The binding site on this response regulatory domain-containing protein from Siphonobacter posed a mixed chemical problem. Leucine and isoleucine side chains lay exposed on a helix, among lysine, arginine and a loop aspartate. A binder had to cover the nonpolar surface while accommodating charges of both signs close by.

Target sequence: MNVLIVDDDLITLKLHQLRVINMGLSRQPQLFYNGREVLDFLLAAQETDESYLILLDLNMPLMNGWQFLEALQQYDLRSVIRVVIITSSVDPADQQRAANYPQVAAYLEKPLSRKGLEILASIFE

The starting design was a 66-residue minibinder: SRVRRVFRKIVRFYIRKNGSVPPELLENLKKAKSAKEVIVAVLAYVVKYGADDPDLYELLRKAAAE

A model of the two together, with the target as the first chain:
């Protein structure tokens, strides 16, 4: 399974990268600064039989997390895609909105707790 | 130098919050040869011990932007 980390904040990207490596989920997770970058990557790879776990921030410039999720619905990708939202938002409406996207497997709060990491690891299975 | 400046900010942060710099972190900070290596050493420590702190992350963001 390939791990993709999407966040406009360099510190958060590095923090998540180190966590994913430390948990043994991926040896080299790929980093993206916005939804456009990761969408372009997925479209370029769409003919592969790859599985992706995407750690997705909601608040990003250019293409935010919601815009990415909407764009993702417009394509019939062969890749198996699971999304874990990791966000600072405490708004219950955001959590309810996330449930409308079939690829979203979890909604986790920043910063990732040990419990959040356990949820993330269980999804990787 | 930039590496010394960032190092001092990290040390000051931990002294203010905890009264001291954790010994393992201090050892790793002393090995860092660049501001980037200082930042990575702090983040590796945070990941290892679950020592998340929003104020620490803001300090690191500012240091990375210099």
């Amino acid at each position: 399974m390939n791990v993709l980390i999407v966040d406009d904040d360099l510190i958060t990207l590095k923090l998540h990268q180190l966590r994913v490596i430390n948990m043994g989920l991926s040896r080299q997770p790929q980093l993206f600064y916005n939804g456009r970058e990761v969408l372009d990557f997925l479209l370029a790879a769409q003919e592969t039989d790859e599985s992706y776990l995407i750690l997705l921030d909601l608040n990003m410039p250019l293409m935010n997390g919601w815009q990415f999720l909407e764009a993702l619905q417009q394509y019939d990708l062969r890749s198996v895609i699971r999304v874990v939202i990791i966000t600072s938002s405490v708004d219950p409406a955001d959590q309810q909105r996330a449930a409308n996207y079939p690829q979203v497997a979890a909604y986790l709060e920043k910063p990732l707790s040990r419990k959040g990491l356990e949820i993330l690891a269980s999804i990787f299975e | 130098s930039r590496v010394r400046r960032v190092f001092r900010k990290i040390v000051r942060f931990y002294i203010r919050k905890n009264g001291s710099v954790p010994p393992e972190l201090l050892e790793n900070l002393k090995k860092a040869k660049s501001a980037k290596e200082v930042i990575v050493a702090v983040l590796a420590y945070v990941v290892k011990y679950g020592a998340d702190d929003p104020d620490l992350y803001e300090l690191l963001r500012k240091a990375a932007a210099e």

All structures and outcomes here were model predictions, and experiments might show different effects on binding.

At the start, binder helix 3 placed L43 against target I11 and K14, and V47 against target L18, R19 and N22. In the following loop, binder D52 formed a salt bridge with target R19 and touched P111. On helix 4, binder Y57, L60 and R61 gathered around target I11, with Y57 also reaching target L15 and R61 pairing with target D9. Each variant was made by editing the incumbent, the best design up to that point, and was compared with it.

## Variant 1: positions 47 and 61

V47L+R61K was predicted to be severely damaging. The model could no longer place the binder reliably. Binder V47 had sat against target L18, R19 and N22, where the longer leucine may not have fitted. Lysine kept the charge of binder R61 but lacked the guanidinium group that had paired with target D9. Either edit could have been responsible, and the starting design remained the incumbent.

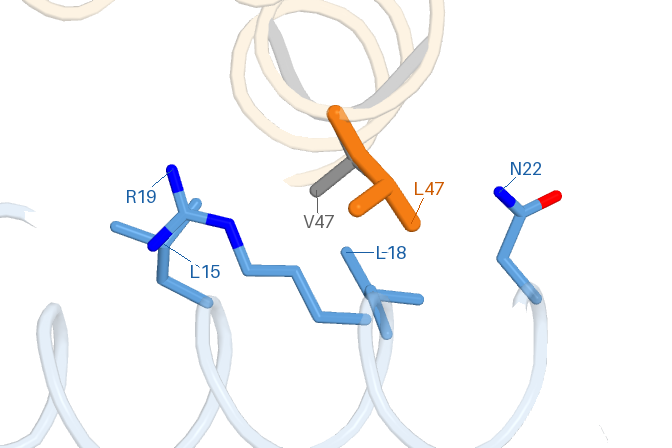
V47L near target L15, L18, R19 and N22, with the variant laid onto the earlier pose, the old side chain gray, the new one orange and target residues blue. Only one of the repeated predictions is pictured each time, with dashes for its possible hydrogen bonds; the text follows the consensus of the predictions, so the two can differ.

## Variant 2: positions 44 and 64

A44E+A64L ranked higher and became the incumbent. Binder A44 had only grazed target L18, whereas glutamate rested against it, plausibly through its methylene groups. On helix 4, binder A64 had made no lasting contact, and leucine now reached target L10. Both longer side chains seemed to cover more nonpolar surface, though their contributions could not be separated.

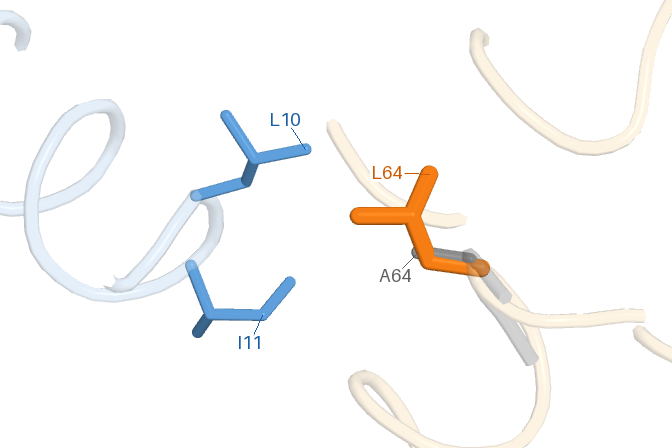
A64L beside target L10 and I11.

## Variant 3: positions 39 and 61

I39E+R61M ranked far lower and was discarded. No dependable binding arrangement emerged. Methionine could not reproduce the salt bridge from binder R61 to target D9. Meanwhile, glutamate put a charge on helix 3 where binder I39 had brushed the nonpolar target I11, and may also have disturbed the binder's own packing.

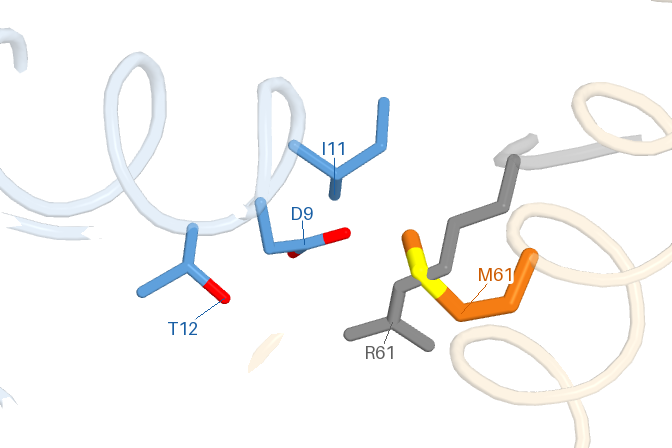
R61M near target D9, I11 and T12, with the variant superimposed on the earlier pose.

## Variant 4: position 46

The single edit V46M was predicted to be strongly damaging, and the incumbent stayed. Binder V46, on helix 3, had made only glancing contact with target L15, yet with methionine the binder's placement became uncertain. A light contact evidently did not guarantee spare room: the longer side chain may have crowded the interface or neighboring binder residues.

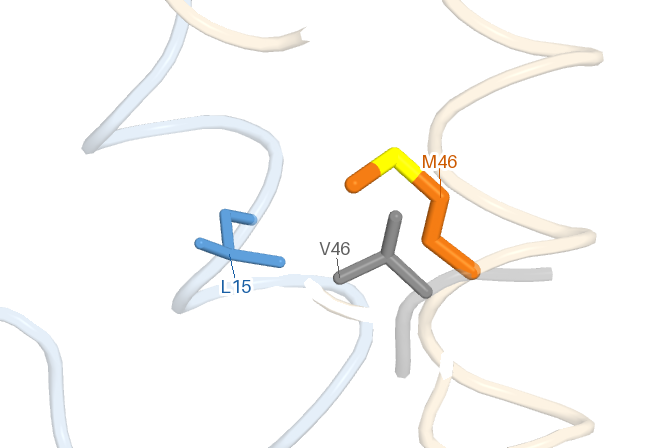
V46M next to target L15.

## Variant 5: positions 31, 52 and 57

K31R+D52P+Y57F ranked much lower and was not kept. The complex had no trustworthy geometry. Proline removed the salt bridge from binder D52 to target R19 and would have constrained the loop. Phenylalanine retained the ring that had covered target I11 and L15 but lacked the hydroxyl. Binder K31 had been off the interface, making the other two edits the likelier causes.

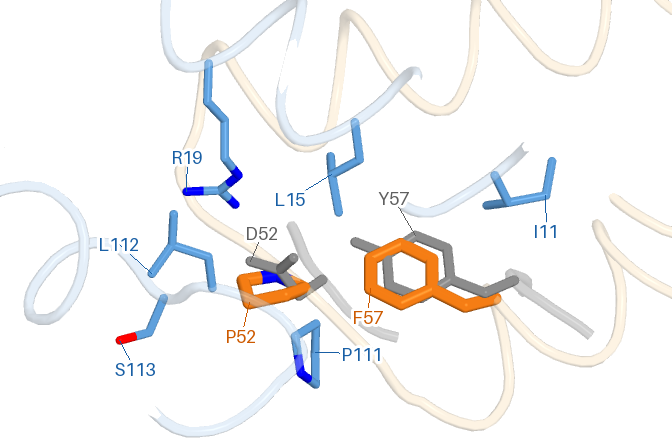
Y57F and D52P with target I11, L15, R19, P111, L112 and S113.

## Variant 6: position 50

G50D was predicted to be advantageous and was carried forward. The binder's loop glycine had offered the target no stable contact, while aspartate formed salt bridges with target R19 and R114. With binder D52 nearby, the loop now presented a more acidic face to a basic patch. This edit came alone, and charge complementarity was the natural explanation for the gain.

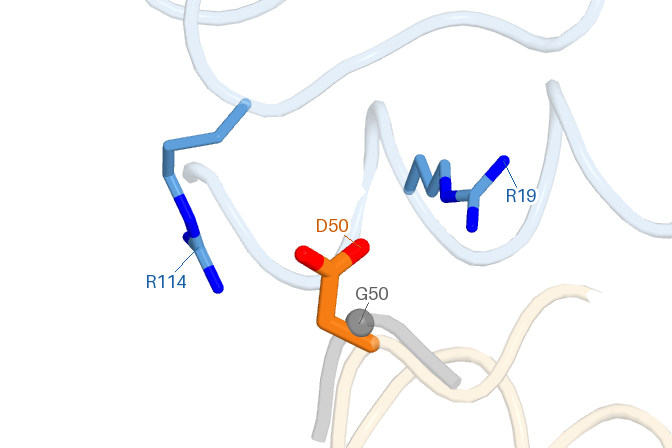
G50D with target R19 and R114.

## Variant 7: positions 14, 36 and 63

With Y14F+K36G+A63L the design ranked higher, giving a new incumbent. None of these binder positions, on helices 1, 3 and 4, engaged the target before or after. Elsewhere, binder L43 actually lost its contact with target I11. The contacts did not explain the improvement, which might have arisen within the binder's own fold.

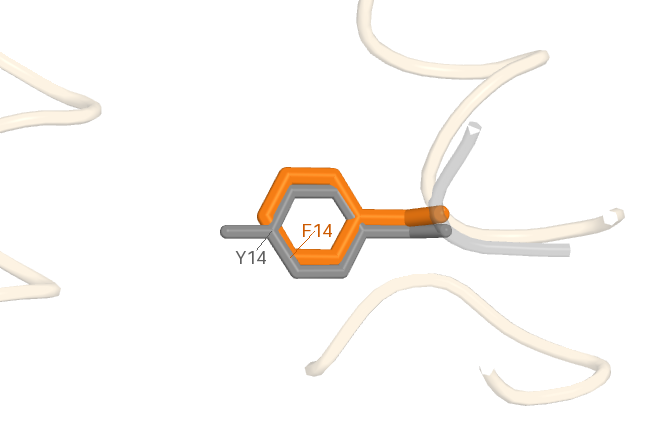
Y14F, with no target residue close enough to draw.

## Variant 8: position 20

S20E was predicted to be tolerated, leaving the rank about level and the incumbent in place. Neither serine nor glutamate engaged the target from this binder loop. An added negative charge apparently did little without a partner within reach.

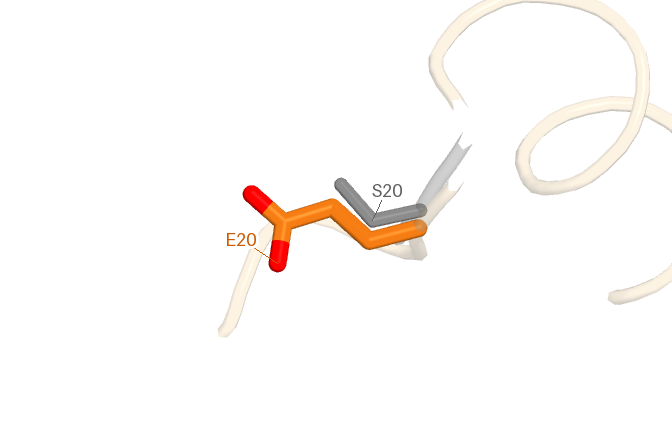
S20E, with no target residue in drawing range.

## Variant 9: positions 12 and 27

R12E+E27A ranked about the same and was not adopted. The edits reversed a charge on binder helix 1 and removed one on helix 2. Both positions stayed clear of the target, consistent with the neutral result.

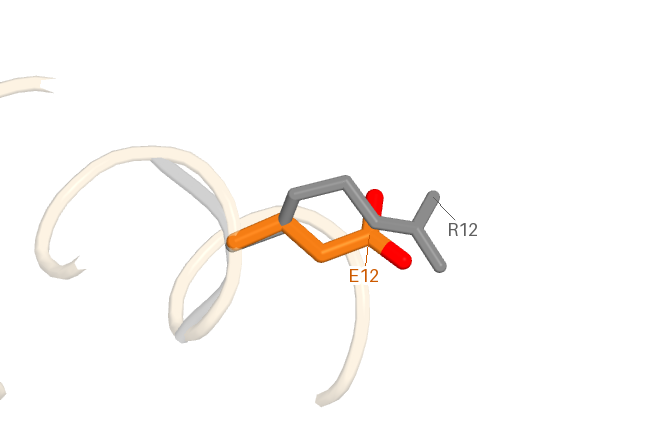
R12E, too far from the target for any of its residues to appear.

## Variant 10: positions 31, 33 and 34

For K31R+K33R+S34T, the prediction was essentially no change, so the incumbent stood. These conservative edits on binder helix 2 and the following loop preserved charge and polarity, and neither made nor broke a target contact. The result also made K31R a less likely cause of the loss in variant 5.

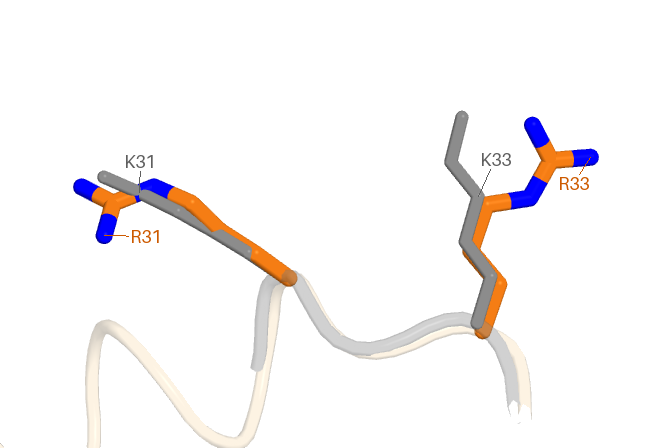
K31R and K33R, with no target residue near enough to show.

## Variant 11: positions 30, 33 and 54

K30E+K33R+P54A ranked lower and was set aside. None of the edited residues engaged the target in either form. Binder L43 even regained target I11, and binder D52 regained target P111, so the contacts did not account for the decline. Since K33R had appeared in a tolerated variant, suspicion fell on the charge reversal in helix 2 or the proline lost from helix 4.

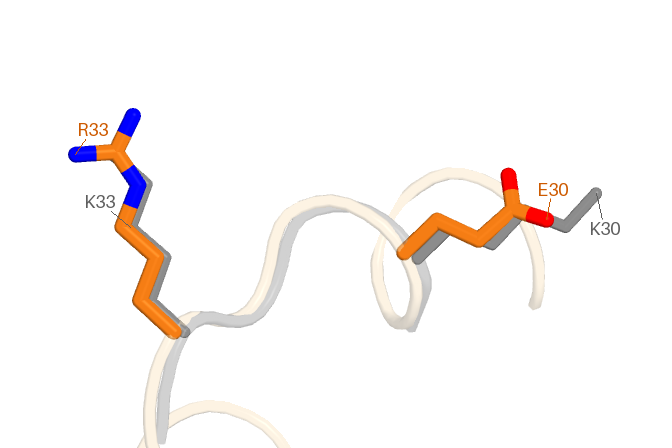
K30E and K33R, with the target outside drawing range.

## Variant 12: positions 50 and 64

D50G+L64D was predicted to be heavily damaging and was rejected. Restoring glycine removed the salt bridge that binder D50 had kept with target R19. Where binder L64 had rested on target L10, aspartate only skimmed L10 and I11, bringing a charge to a nonpolar patch. Binder Y57 also lost contact with target I11. Both edits plausibly contributed, in unknown proportions.

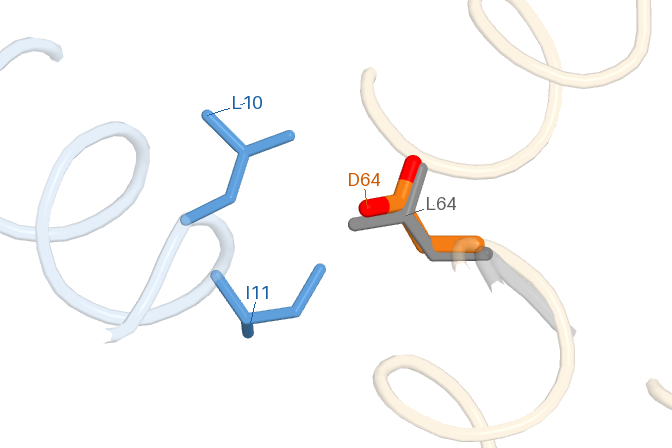
L64D beside target L10 and I11.

## Variant 13: positions 46, 47 and 60

V46E+V47Q+L60F fell far lower in rank, leaving the incumbent unchanged. The model found no convincing way to seat the binder. Binder V46 had lain at the edge of target L15 and R19, and V47 against target L18, R19 and N22; both became longer and polar. Phenylalanine added bulk where binder L60 had met target I11. Crowding or buried polar groups could have explained the loss.

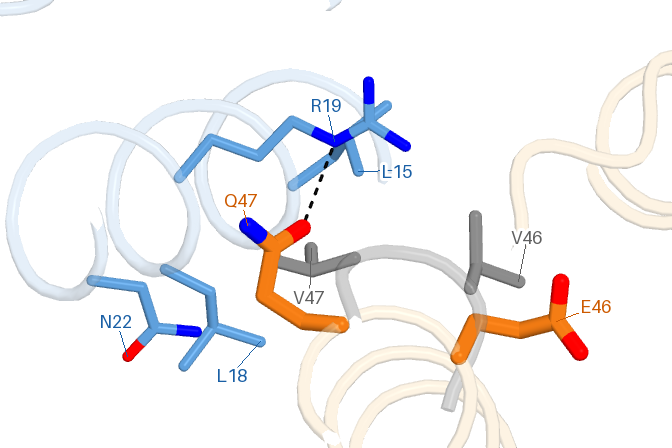
V47Q and V46E among target L15, L18, R19 and N22.

## Variant 14: positions 44, 60 and 61

E44D+L60K+R61S was predicted to be very damaging and was dropped. The binding geometry was again unresolved. Aspartate shortened the binder side chain that had reached target L18, and lysine introduced a charge where binder L60 had covered target I11. Serine could replace neither the salt bridge from binder R61 to target D9 nor, probably, its contact with I11. No single cause could be assigned.

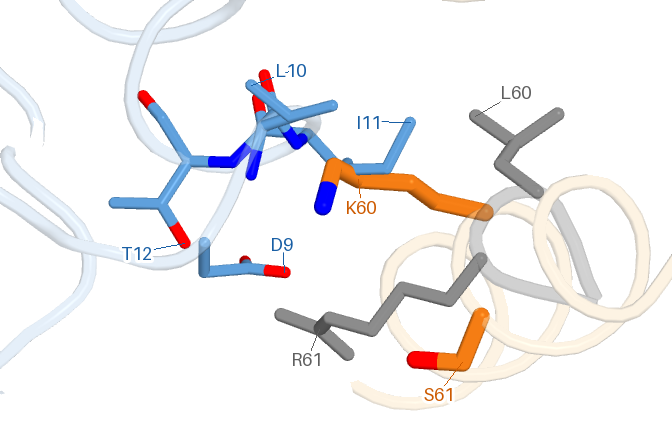
L60K and R61S near target D9, L10, I11 and T12, with the variant overlaid on the earlier pose.

## Variant 15: position 30

On its own, K30E ranked lower and was not retained. Neither lysine nor glutamate engaged the target from binder helix 2, so any effect was presumably indirect, perhaps through the binder's internal electrostatics. This edit could have sufficed for the decline in variant 11, although P54A remained untested alone.

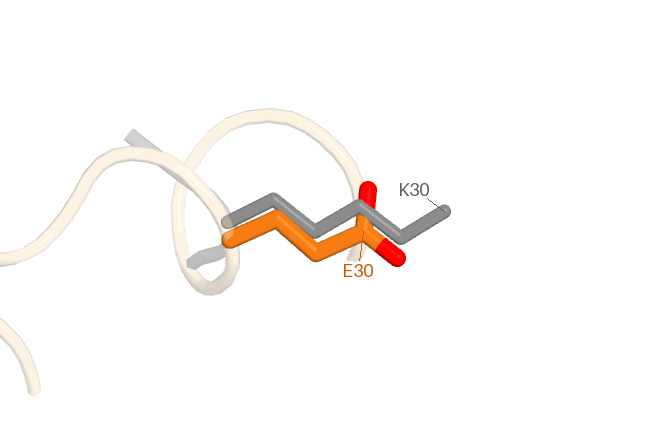
K30E, with no target residue close enough to include.

## Variant 16: positions 40, 44 and 61

V40Q+E44Q+R61K was predicted to be damaging, and the incumbent held. Binder V40 had rested against target K14, while glutamine only brushed K14 and L18. Binder Q44 still met target L18, and binder K61 preserved both the salt bridge to target D9 and the contact with I11. Elsewhere, binder V46 settled onto target L15 and D52 onto P111, while V47 lost target N22.

Looser packing at position 40 was one possible cause. Because lysine could maintain the contacts at position 61, V47L became the stronger suspect in variant 1.

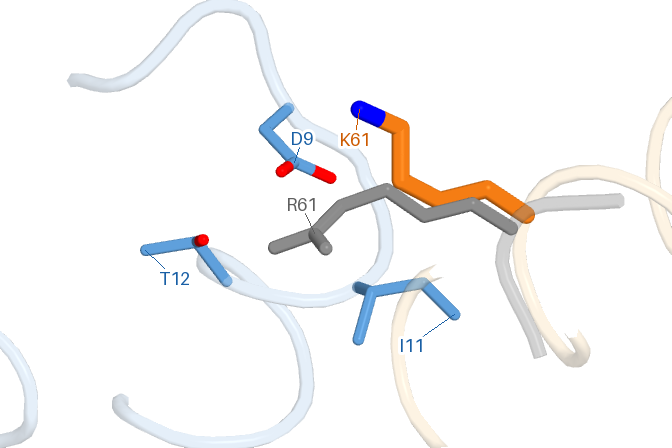
R61K with target D9, I11 and T12.

## Variant 17: positions 18 and 27

N18H+E27A was predicted to be tolerated, ranking roughly even with the incumbent, which was kept. These positions on binder helices 1 and 2 remained off the interface. As in variant 9, a design lacking the charge of binder E27 showed no evident penalty.

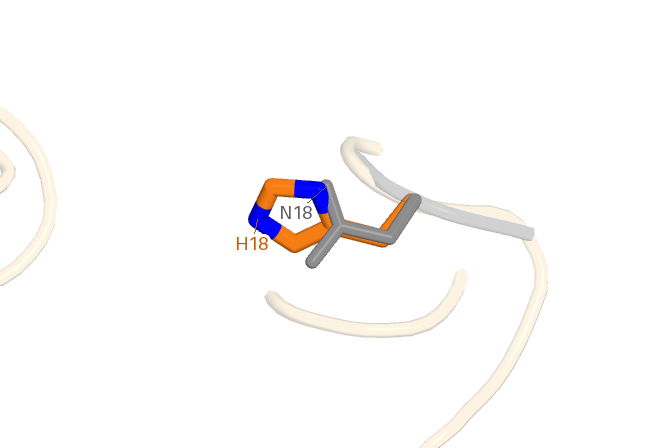
N18H, with no target residue within drawing distance.

## Variant 18: positions 43 and 47

L43Q+V47L ranked far lower and was not taken forward. The binder could not be positioned with any certainty. Glutamine replaced the nonpolar binder L43, which had lain against target K14, and leucine again enlarged the side chain facing target L18, R19 and N22. The repeat of a large loss with V47L suggested a tight fit there, but that edit was never isolated.

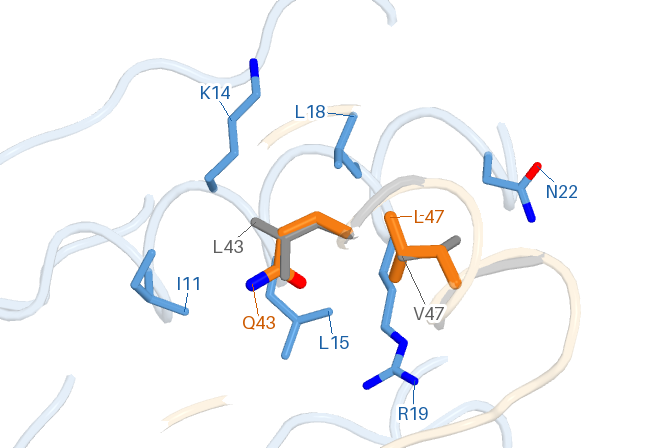
V47L and L43Q near target I11, K14, L15, L18, R19 and N22, with the variant laid onto the earlier pose.

## The final design

Variant 7 was the best design overall, carrying Y14F+K36G+A44E+G50D+A63L+A64L. It ranked far higher than the start, and its interface was predicted with confidence.

Final sequence: SRVRRVFRKIVRFFIRKNGSVPPELLENLKKAKSAGEVIVAVLEYVVKYDADDPDLYELLRKLLAE

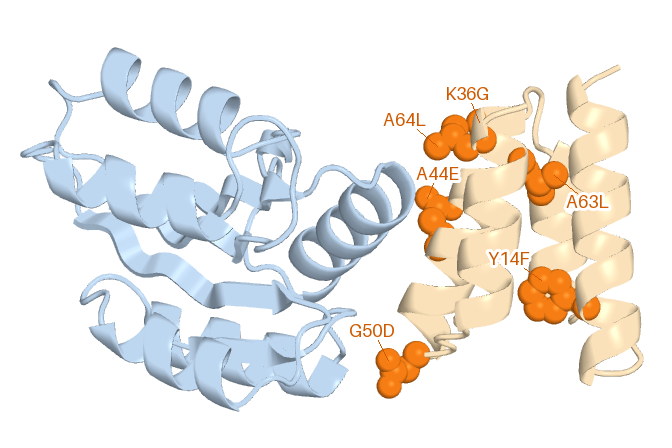
The whole final complex, with the target pale blue, the binder pale orange and side chains that differ from the start as orange spheres.

## What the target wanted

The predictions favored nonpolar cover along the target helix. On binder helix 3, V40 and L43 lay against target K14, E44 was long enough to reach target L18, and compact V47 fitted against target L18, R19 and N22. On helix 4, aromatic Y57 covered target I11 and L15, L60 met I11, and L64 extended the cover to target L10.

Around that surface, they favored complementary charges: acidic binder D50 and D52 for target R19, and a long basic side chain at binder position 61, preferably the arginine, for target D9. The backbone of binder K48 also hydrogen-bonded to target R114. G50D was the only gain traceable to one edit.

The predictions argued against longer side chains at binder positions 46 and 47, polar or charged replacements at 39, 40, 43, 60 and 64, and removal of the charges at 50, 52 and 61. Most of that evidence came from combined edits, with only V46M and K30E shown to be damaging alone. Positions away from the target often tolerated change, but K30E cautioned against assuming that they all would.